# Side-chain changes in a minibinder against a RelE/ParE family toxin

A binder to an exposed protein surface must cover nonpolar side chains while compensating any polar groups that it separates from water. Here that surface is a set of strands and adjoining basic loops on a type II toxin-antitoxin system RelE/ParE family toxin from Bacteroidota.

Target sequence, possibly a single domain: MNYIVELFPKARLELLEARLWYEEQQQGLGKRFKEEVFRKIDLIQNNPLHYPLKKGLREAQTEVFPYLIVYKVVKSRNMIVIVSIFHTSRHPKKKH

Starting minibinder, 86 residues: SEQERRFEELYDYSRDHAKSLSDDDLDSLFDALVAAGYRILAIALSFAFDDVRDGERIDDASLFTLDDPNPRETFRRAAEEWEAAR

Here is the predicted structure of the unmutated complex.
């Protein structure tokens, strides 16, 4: 089944922020991070029900980088929505 | 939280209309929302209808952000347009 992948705005921002942060740590590391994220998204696209369902959303973990790709399968639209690319050590509450 | 409120409104709308809207109606609503610039809301409404029909729900709305600054007004307008068109 060939689902259409949509990155919601939060996930797009999180991907950009993490990629830039990793590139600042080491040249080329942001590129490797992005590549691993999209490789995992390809795996999700090929088998969207494979990864654990948690609180109504599914979570696929990246292998090297400590991130979870949080997504929702939208059966009626044949879509996979990436809602967040979440760092496993970060907690959500920062500031308003 | 505001995210919880937005998702509650989304699922309330879906529950209220799950029996009255056909798949064709939902496609028309989706297209109307996209044409009005509310693509994210259109997709979110679609999965909320899927969830209601499956007896499911997103439990942690804090991981999920709708990109509509005023979803309550958007839902109200969409519902009025649909009722007027029927």
């Amino acid at each position: 089944m060939n689902y259409i992948v949509e990155l919601f705005p939060k996930a797009r921002l999180e991907l950009l922020e993490a990629r830039l942060w990793y590139e600042e740590q080491q040249q080329g590391l942001g590129k490797r991070f992005k590549e691993e994220v999209f490789r995992k998204i390809d795996l999700i696209q090929n088998n969207p029900l494979h990864y654990p369902l948690k609180k109504g959303l599914r979570e696929a973990q990246t292998e090297v980088f400590p991130y979870l790709i949080v997504y929702k399968v939208v059966k009626s639209r044949n879509m996979i929505v990436i809602v967040s690319i979440f760092h496993t050590s970060r907690h959500p509450k920062k500031k308003h | 939280s505001e995210q919880e409120r937005r998702f509650e409104e989304l699922y309330d709308y879906s529950r209220d209309h799950a029996k009255s809207l056909s798949d064709d109606d939902l496609d028309s609503l989706f297209d109307a929302l996209v044409a009005a610039g509310y693509r994210i809301l259109a997709i979110a409404l679609s999965f909320a209808f899927d969830d209601v029909r499956d007896g499911e729900r997103i439990d942690d709305a804090s991981l999920f952000t709708l990109d509509d600054p005023n979803p309550r007004e958007t839902f109200r307008r969409a519902a009025e347009e649909w009722e007027a068109a029927r």

All structures, and every gain, loss or unchanged result, are computed rather than measured. Each step mutates the parent, meaning the best design so far, which is replaced only where stated.

## Step 1. p.Ser46Ala

With p.Ser46Ala, predicted affinity for the target improves greatly. In binder helix 3, Ser46 hydrogen-bonds to target Arg77, whereas alanine only grazes target Val74, Ser76 and Arg77. Binder Asp31 gains a salt bridge to that arginine, and binder Phe47 and Leu63 gain contacts with target Val81 and Ser84, respectively. Removing the hydroxyl may free the arginine for a charged partner. This variant becomes the parent.

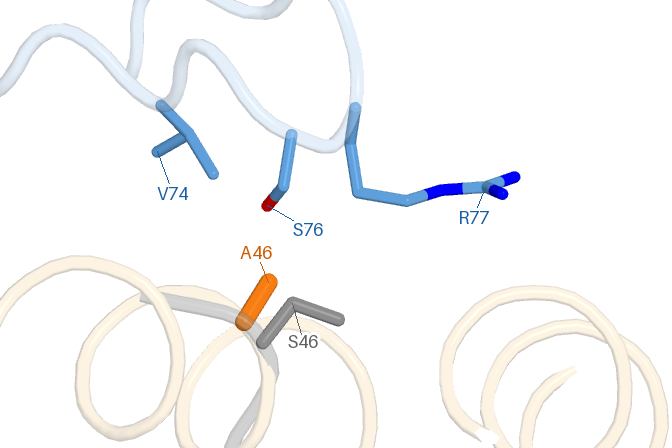
The p.Ser46Ala site, with the old side chain gray, the new one orange, and target Val74, Ser76 and Arg77 blue. Here and below, any dashes link polar atoms that lie close in one sampled model; the text counts only contacts that most of the models share.

## Step 2. p.Phe64Tyr

Relative to the parent, p.Phe64Tyr makes the modelled interaction much weaker. Either ring at this binder loop position rests against target Phe8 and Val83, so the contacts do not explain the loss. The added hydroxyl may be costly to desolvate in these nonpolar surroundings.

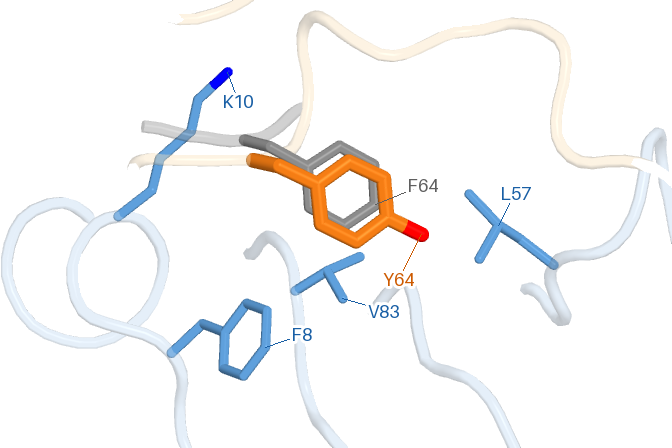
The p.Phe64Tyr site with target Phe8, Lys10, Leu57 and Val83.

## Step 3. p.Phe7Tyr

If p.Phe7Tyr is made, the binder is expected to bind far worse. Neither residue, in helix 1, contacts the target consistently. Elsewhere, binder Glu56 gains target Gly56, but binder Phe47, Ile58 and Leu63 lose their respective contacts with target Phe8, Lys72 and Ser84. This suggests an indirect effect through the binder's own packing.

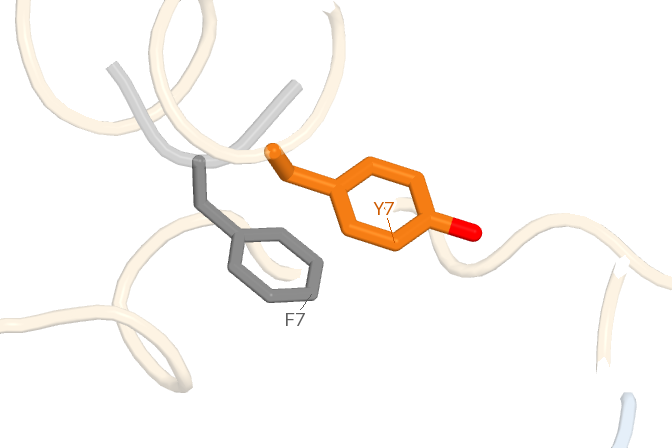
The p.Phe7Tyr site, with no target residue close enough to show.

## Step 4. p.Phe47Trp

Applied to the parent, p.Phe47Trp yields a much looser predicted binder. Phe47, in binder helix 3, lies against target Phe8, Lys72, Val74, Val81 and Val83; tryptophan exchanges Val74 for target Leu57. Binder Ala46 gains packing with target Arg77, while binder Ile58 and Leu63 lose target Lys72 and Ser84. The larger indole may displace the binder's loop.

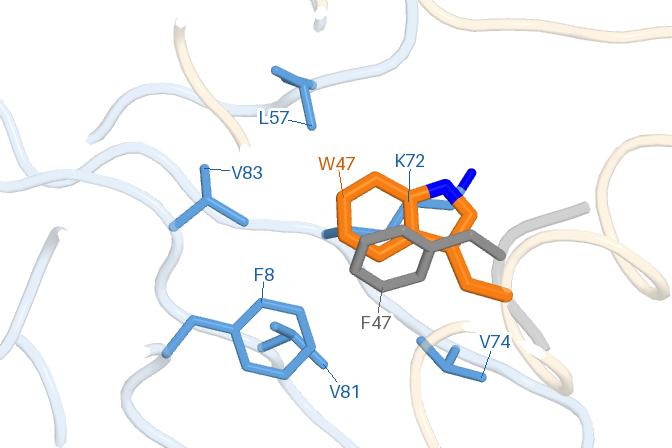
The p.Phe47Trp site with target Phe8, Leu57, Lys72, Val74, Val81 and Val83.

## Step 5. p.Arg57Trp

With p.Arg57Trp, computed affinity falls sharply. Arg57, in a binder loop, only brushes target Lys55 and Gly56. The tryptophan cannot be placed reliably, so the structural cause remains uncertain.

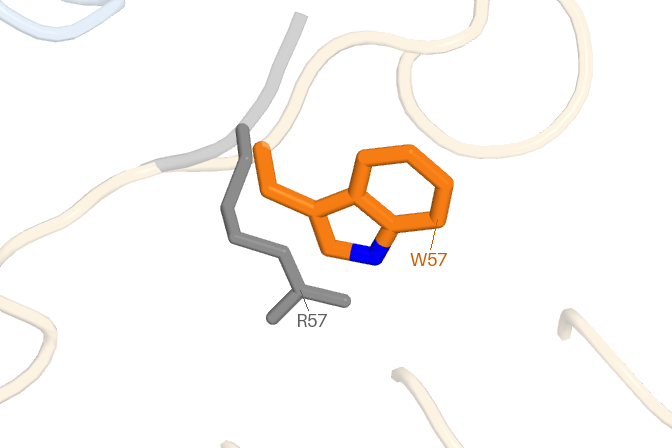
The p.Arg57Trp site, with no target residue in drawing range.

## Step 6. p.Arg57Ser

Compared with the parent, p.Arg57Ser makes the predicted interaction neither appreciably stronger nor weaker. Serine keeps the same glancing contact with target Lys55 and Gly56. The positive charge therefore seems dispensable, and tryptophan's penalty more likely reflects its bulk or hydrophobicity. The parent retains arginine.

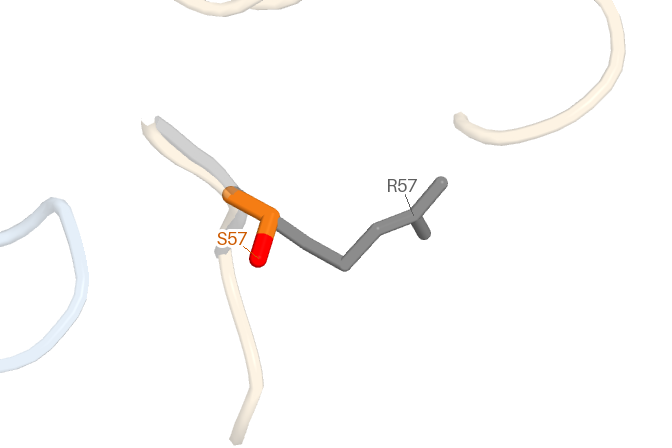
The p.Arg57Ser site, with no target residue near enough to draw.

## Step 7. p.Ile40Ser

If p.Ile40Ser is introduced, binding is predicted to be far worse. Ile40, in binder helix 3, covers target Phe8 and Pro9. A small polar serine probably cannot replace this hydrophobic contact, although its position is too uncertain to confirm that.

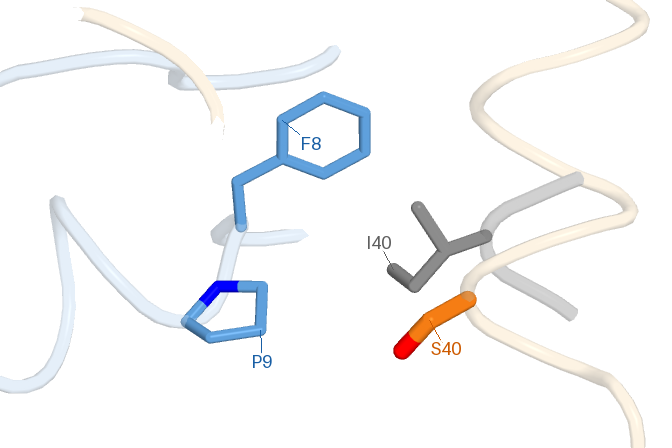
The p.Ile40Ser site with target Phe8 and Pro9.

## Step 8. p.Asp16Glu + p.Asp25Glu

Applied together, p.Asp16Glu + p.Asp25Glu yield a tighter predicted binder. These positions, in helices 1 and 2, have no persistent target contact before or after. Glutamate keeps the charge and generally suits helices better than aspartate, so the pair may stabilize the fold. Neither mutation can be credited alone, and both enter the parent.

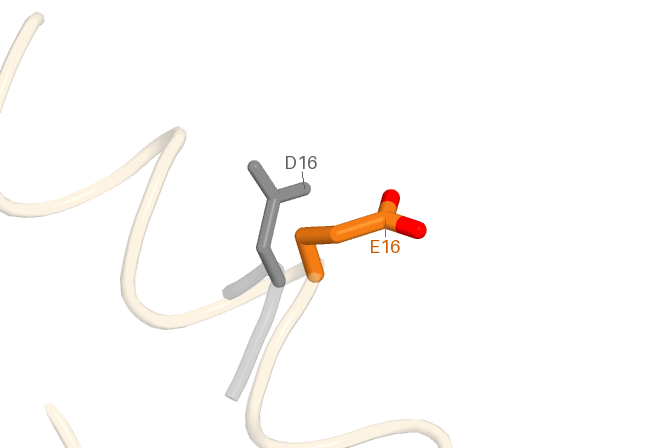
The p.Asp16Glu site, with no target residue close enough to show.

## Step 9. p.Asp27Met + p.Arg39His

With p.Asp27Met + p.Arg39His, predicted affinity worsens greatly. Binder Asp27 (helix 2) and Arg39 (helix 3) form salt bridges with target Arg77 and Glu6, respectively. Methionine merely skims Arg77, histidine has no lasting target contact, and binder Ile43 loses target Met79. Lost charge pairing is a likely cause, but each mutation's share is unknown.

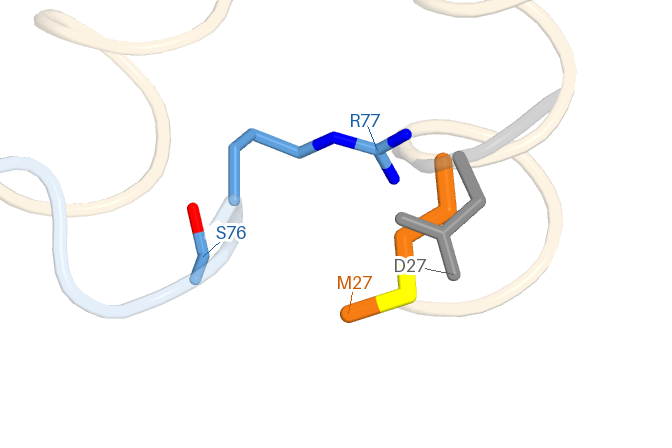
The p.Asp27Met site with target Ser76 and Arg77.

## Step 10. p.Ala46Ser

Relative to the parent, p.Ala46Ser makes the computed interaction much weaker. The hydrogen bond to target Arg77 returns, binder Asp31 loses its salt bridge to that residue, and binder Ile43 and Phe47 lose target Val81. A salt bridge from binder Asp54 to target Lys75 and packing of binder Leu63 against target Leu57 apparently do not compensate. The reversal supports the interpretation of step 1.

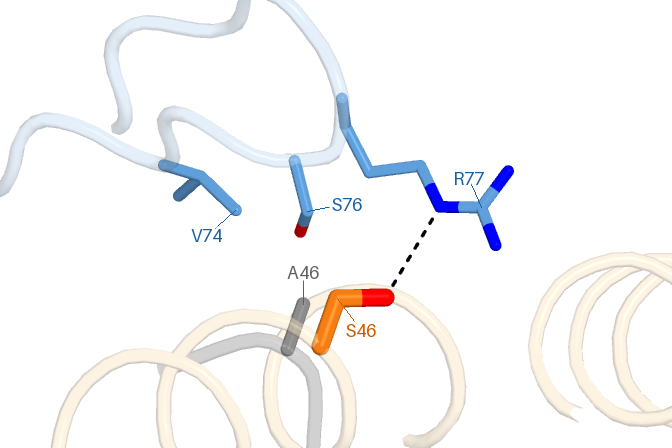
The p.Ala46Ser site with target Val74, Ser76 and Arg77.

## Step 11. p.Phe30Tyr + p.Asp50His

If p.Phe30Tyr + p.Asp50His are made, the binder is expected to bind far worse. In the parent, Phe30 (helix 2) lies against target Arg77. Binder Asp50 (helix 3) touches target Val74 and hydrogen-bonds to the backbone of target Lys75 and Ser76 and to the Ser76 hydroxyl. Neither replacement has a dependable modelled position, and their effects cannot be separated.

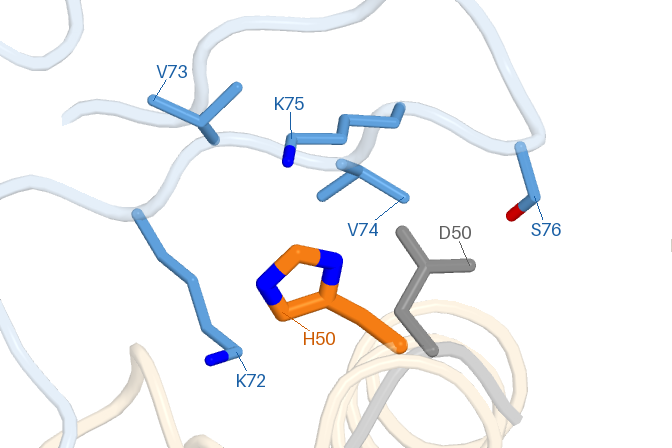
The p.Asp50His site, overlaid on the parent's pose, with target Lys72, Val73, Val74, Lys75 and Ser76.

## Step 12. p.Asp23Gln

Applied to the parent, p.Asp23Gln yields a binder predicted to hold more tightly. Asp23, in binder helix 2, has no stable target contact, whereas glutamine hydrogen-bonds to the backbone of target Ser76. Its greater reach and ability to donate a hydrogen bond plausibly allow this. Binder Leu26 also gains packing against target Arg77. The mutation is carried forward.

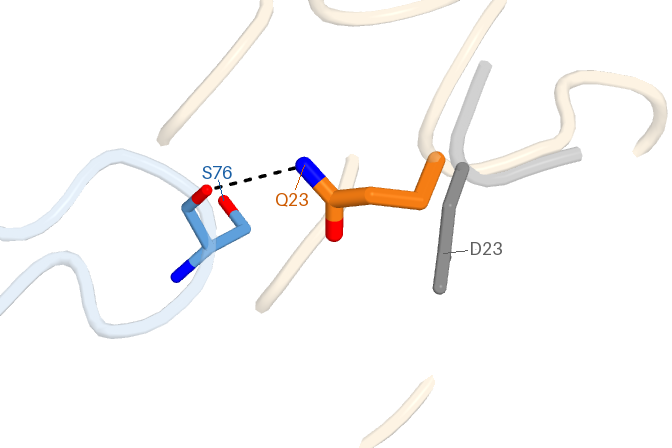
The p.Asp23Gln site with target Ser76.

## Step 13. p.Asp50Glu

With p.Asp50Glu, modelled affinity drops steeply. Glutamate preserves the hydrogen bonds to target Lys75 and Ser76, but its packing shifts from Ser76 to Lys75. The contacts gained in step 12 disappear, as does the backbone hydrogen bond between binder Asp59 and target Lys55, although binder Glu56 engages target Gly56. The extra methylene may push the binder out of register.

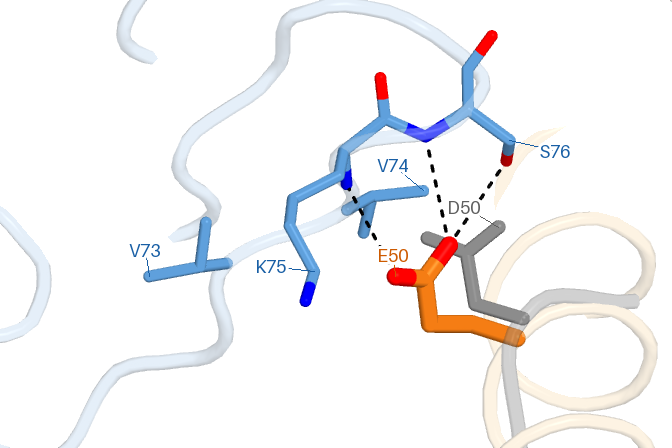
The p.Asp50Glu site with target Val73, Val74, Lys75 and Ser76.

## Step 14. p.Glu8Arg

Relative to the parent, p.Glu8Arg leaves the predicted interaction about as strong. Neither side chain at this helix 1 position steadily engages the target, which may explain why charge reversal is tolerated. The parent keeps glutamate.

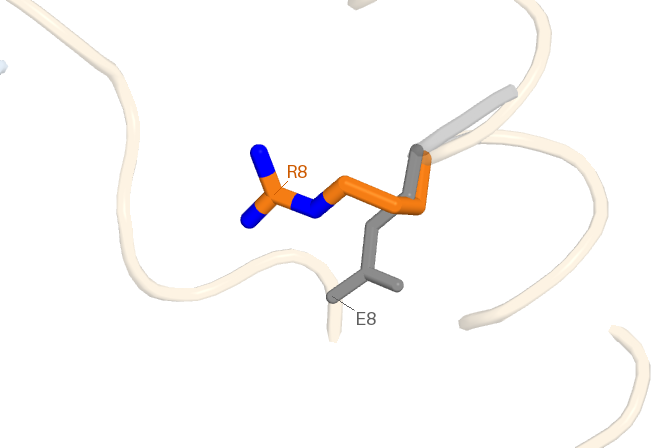
The p.Glu8Arg site, with no target residue in drawing range.

## Step 15. p.Phe47Asp

If p.Phe47Asp is made, much poorer binding is expected. Aspartate forms a salt bridge with target Lys72 but gives up the ring's packing against target Phe8, Val74 and Val81. Binder Asp51 loses its own bridge to Lys72, and binder Ile43 and Asp50 lose some packing, while binder Ala46 and Leu63 gain contacts. An exchanged salt bridge seems poor compensation for uncovering a hydrophobic patch.

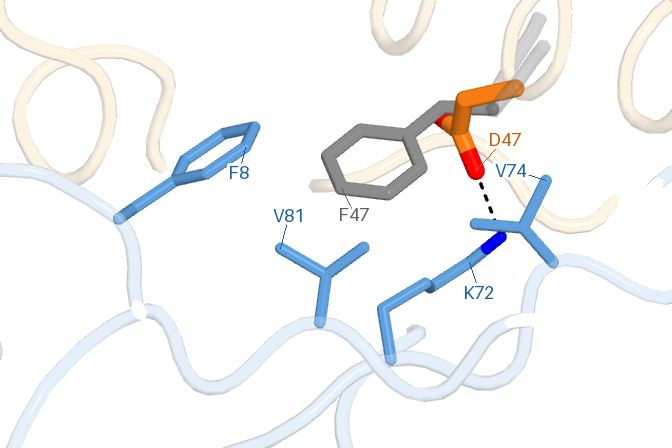
The p.Phe47Asp site with target Phe8, Lys72, Val74 and Val81.

## Step 16. p.Phe47Ile

Applied to the parent, p.Phe47Ile yields a far looser modelled binder. Isoleucine retains target Lys72 and Val74 but misses Phe8 and Val81. Binder Ala46 replaces Leu26 against target Arg77, and binder Ser62 gains a backbone hydrogen bond to target Lys10. With tryptophan and aspartate also disfavored, this position appears to need phenylalanine's shape as well as its hydrophobicity.

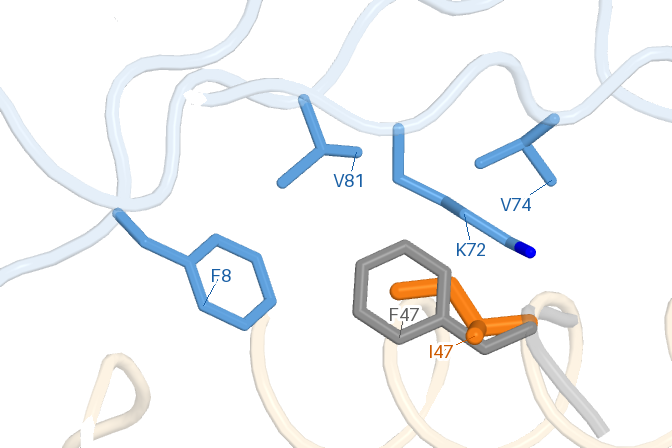
The p.Phe47Ile site with target Phe8, Lys72, Val74 and Val81.

## Step 17. p.Ala44Ile

With p.Ala44Ile, predicted affinity improves. Ala44, in binder helix 3, makes no sustained target contact, but isoleucine reaches target Phe8, probably burying more of its ring. This variant becomes the parent.

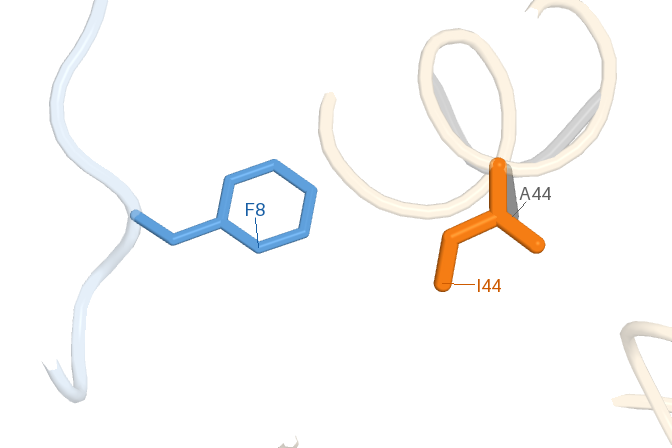
The p.Ala44Ile site with target Phe8.

## Step 18. p.Phe64Ile

Compared with the parent, p.Phe64Ile leaves the computed interaction essentially unchanged in strength. Isoleucine keeps target Phe8 and Val83 while losing Leu57. Taken with the tyrosine result, this suggests that nonpolar character matters more here than aromaticity. Phenylalanine is retained.

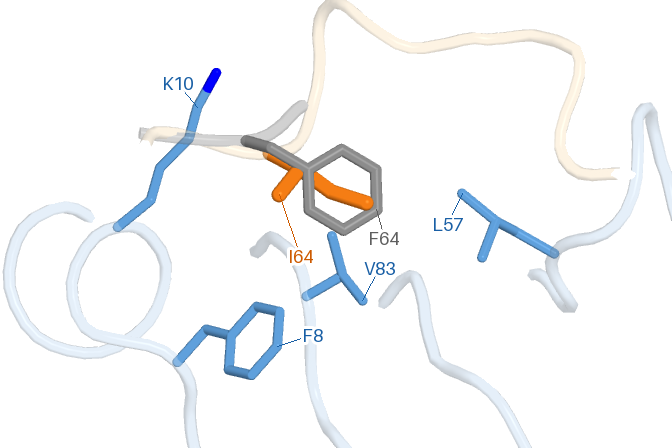
The p.Phe64Ile site with target Phe8, Lys10, Leu57 and Val83.

## The resulting design and the target's preferences

The best design carries p.Asp16Glu + p.Asp23Gln + p.Asp25Glu + p.Ala44Ile + p.Ser46Ala. It is predicted to bind far better than the starting design, and its interface is modelled with confidence.

Final sequence: SEQERRFEELYDYSREHAKSLSQDELDSLFDALVAAGYRILAIILAFAFDDVRDGERIDDASLFTLDDPNPRETFRRAAEEWEAAR

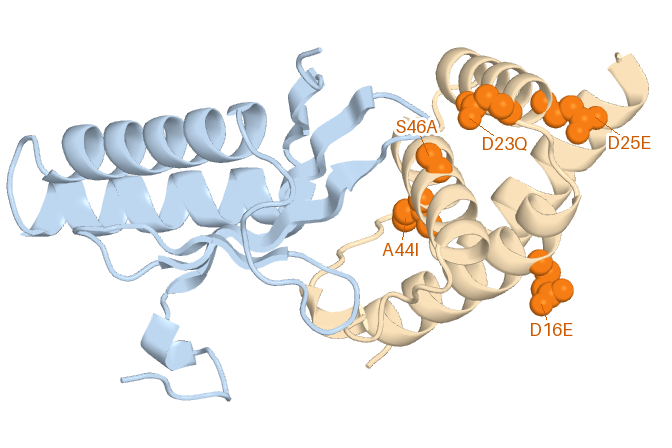
The final complex, with the target pale blue, the binder pale orange and side chains that differ from the start as orange spheres.

The predictions favor nonpolar coverage of target Phe8 and the nearby valines by binder Ile40, Ile43, Ile44, Phe47 and Phe64. Position 47 prefers phenylalanine to every alternative tried, whereas position 64 also accepts isoleucine.

Around this patch, they favor closely fitted polar contacts. Binder Asp50 and Gln23 hydrogen-bond to the target loop containing Ser76. Binder Asp27 and Asp31 pair with target Arg77, with binder Leu26 and Phe30 packed alongside and alanine preferred at position 46. Binder Arg39 and Asp51 complement target Glu6 and Lys72.

On the binder, the predictions argue against serine at 40 or 46, tyrosine at 7 or 64, tryptophan at 47 or 57, a longer acid at 50, and removing the charges at 27 and 39 together.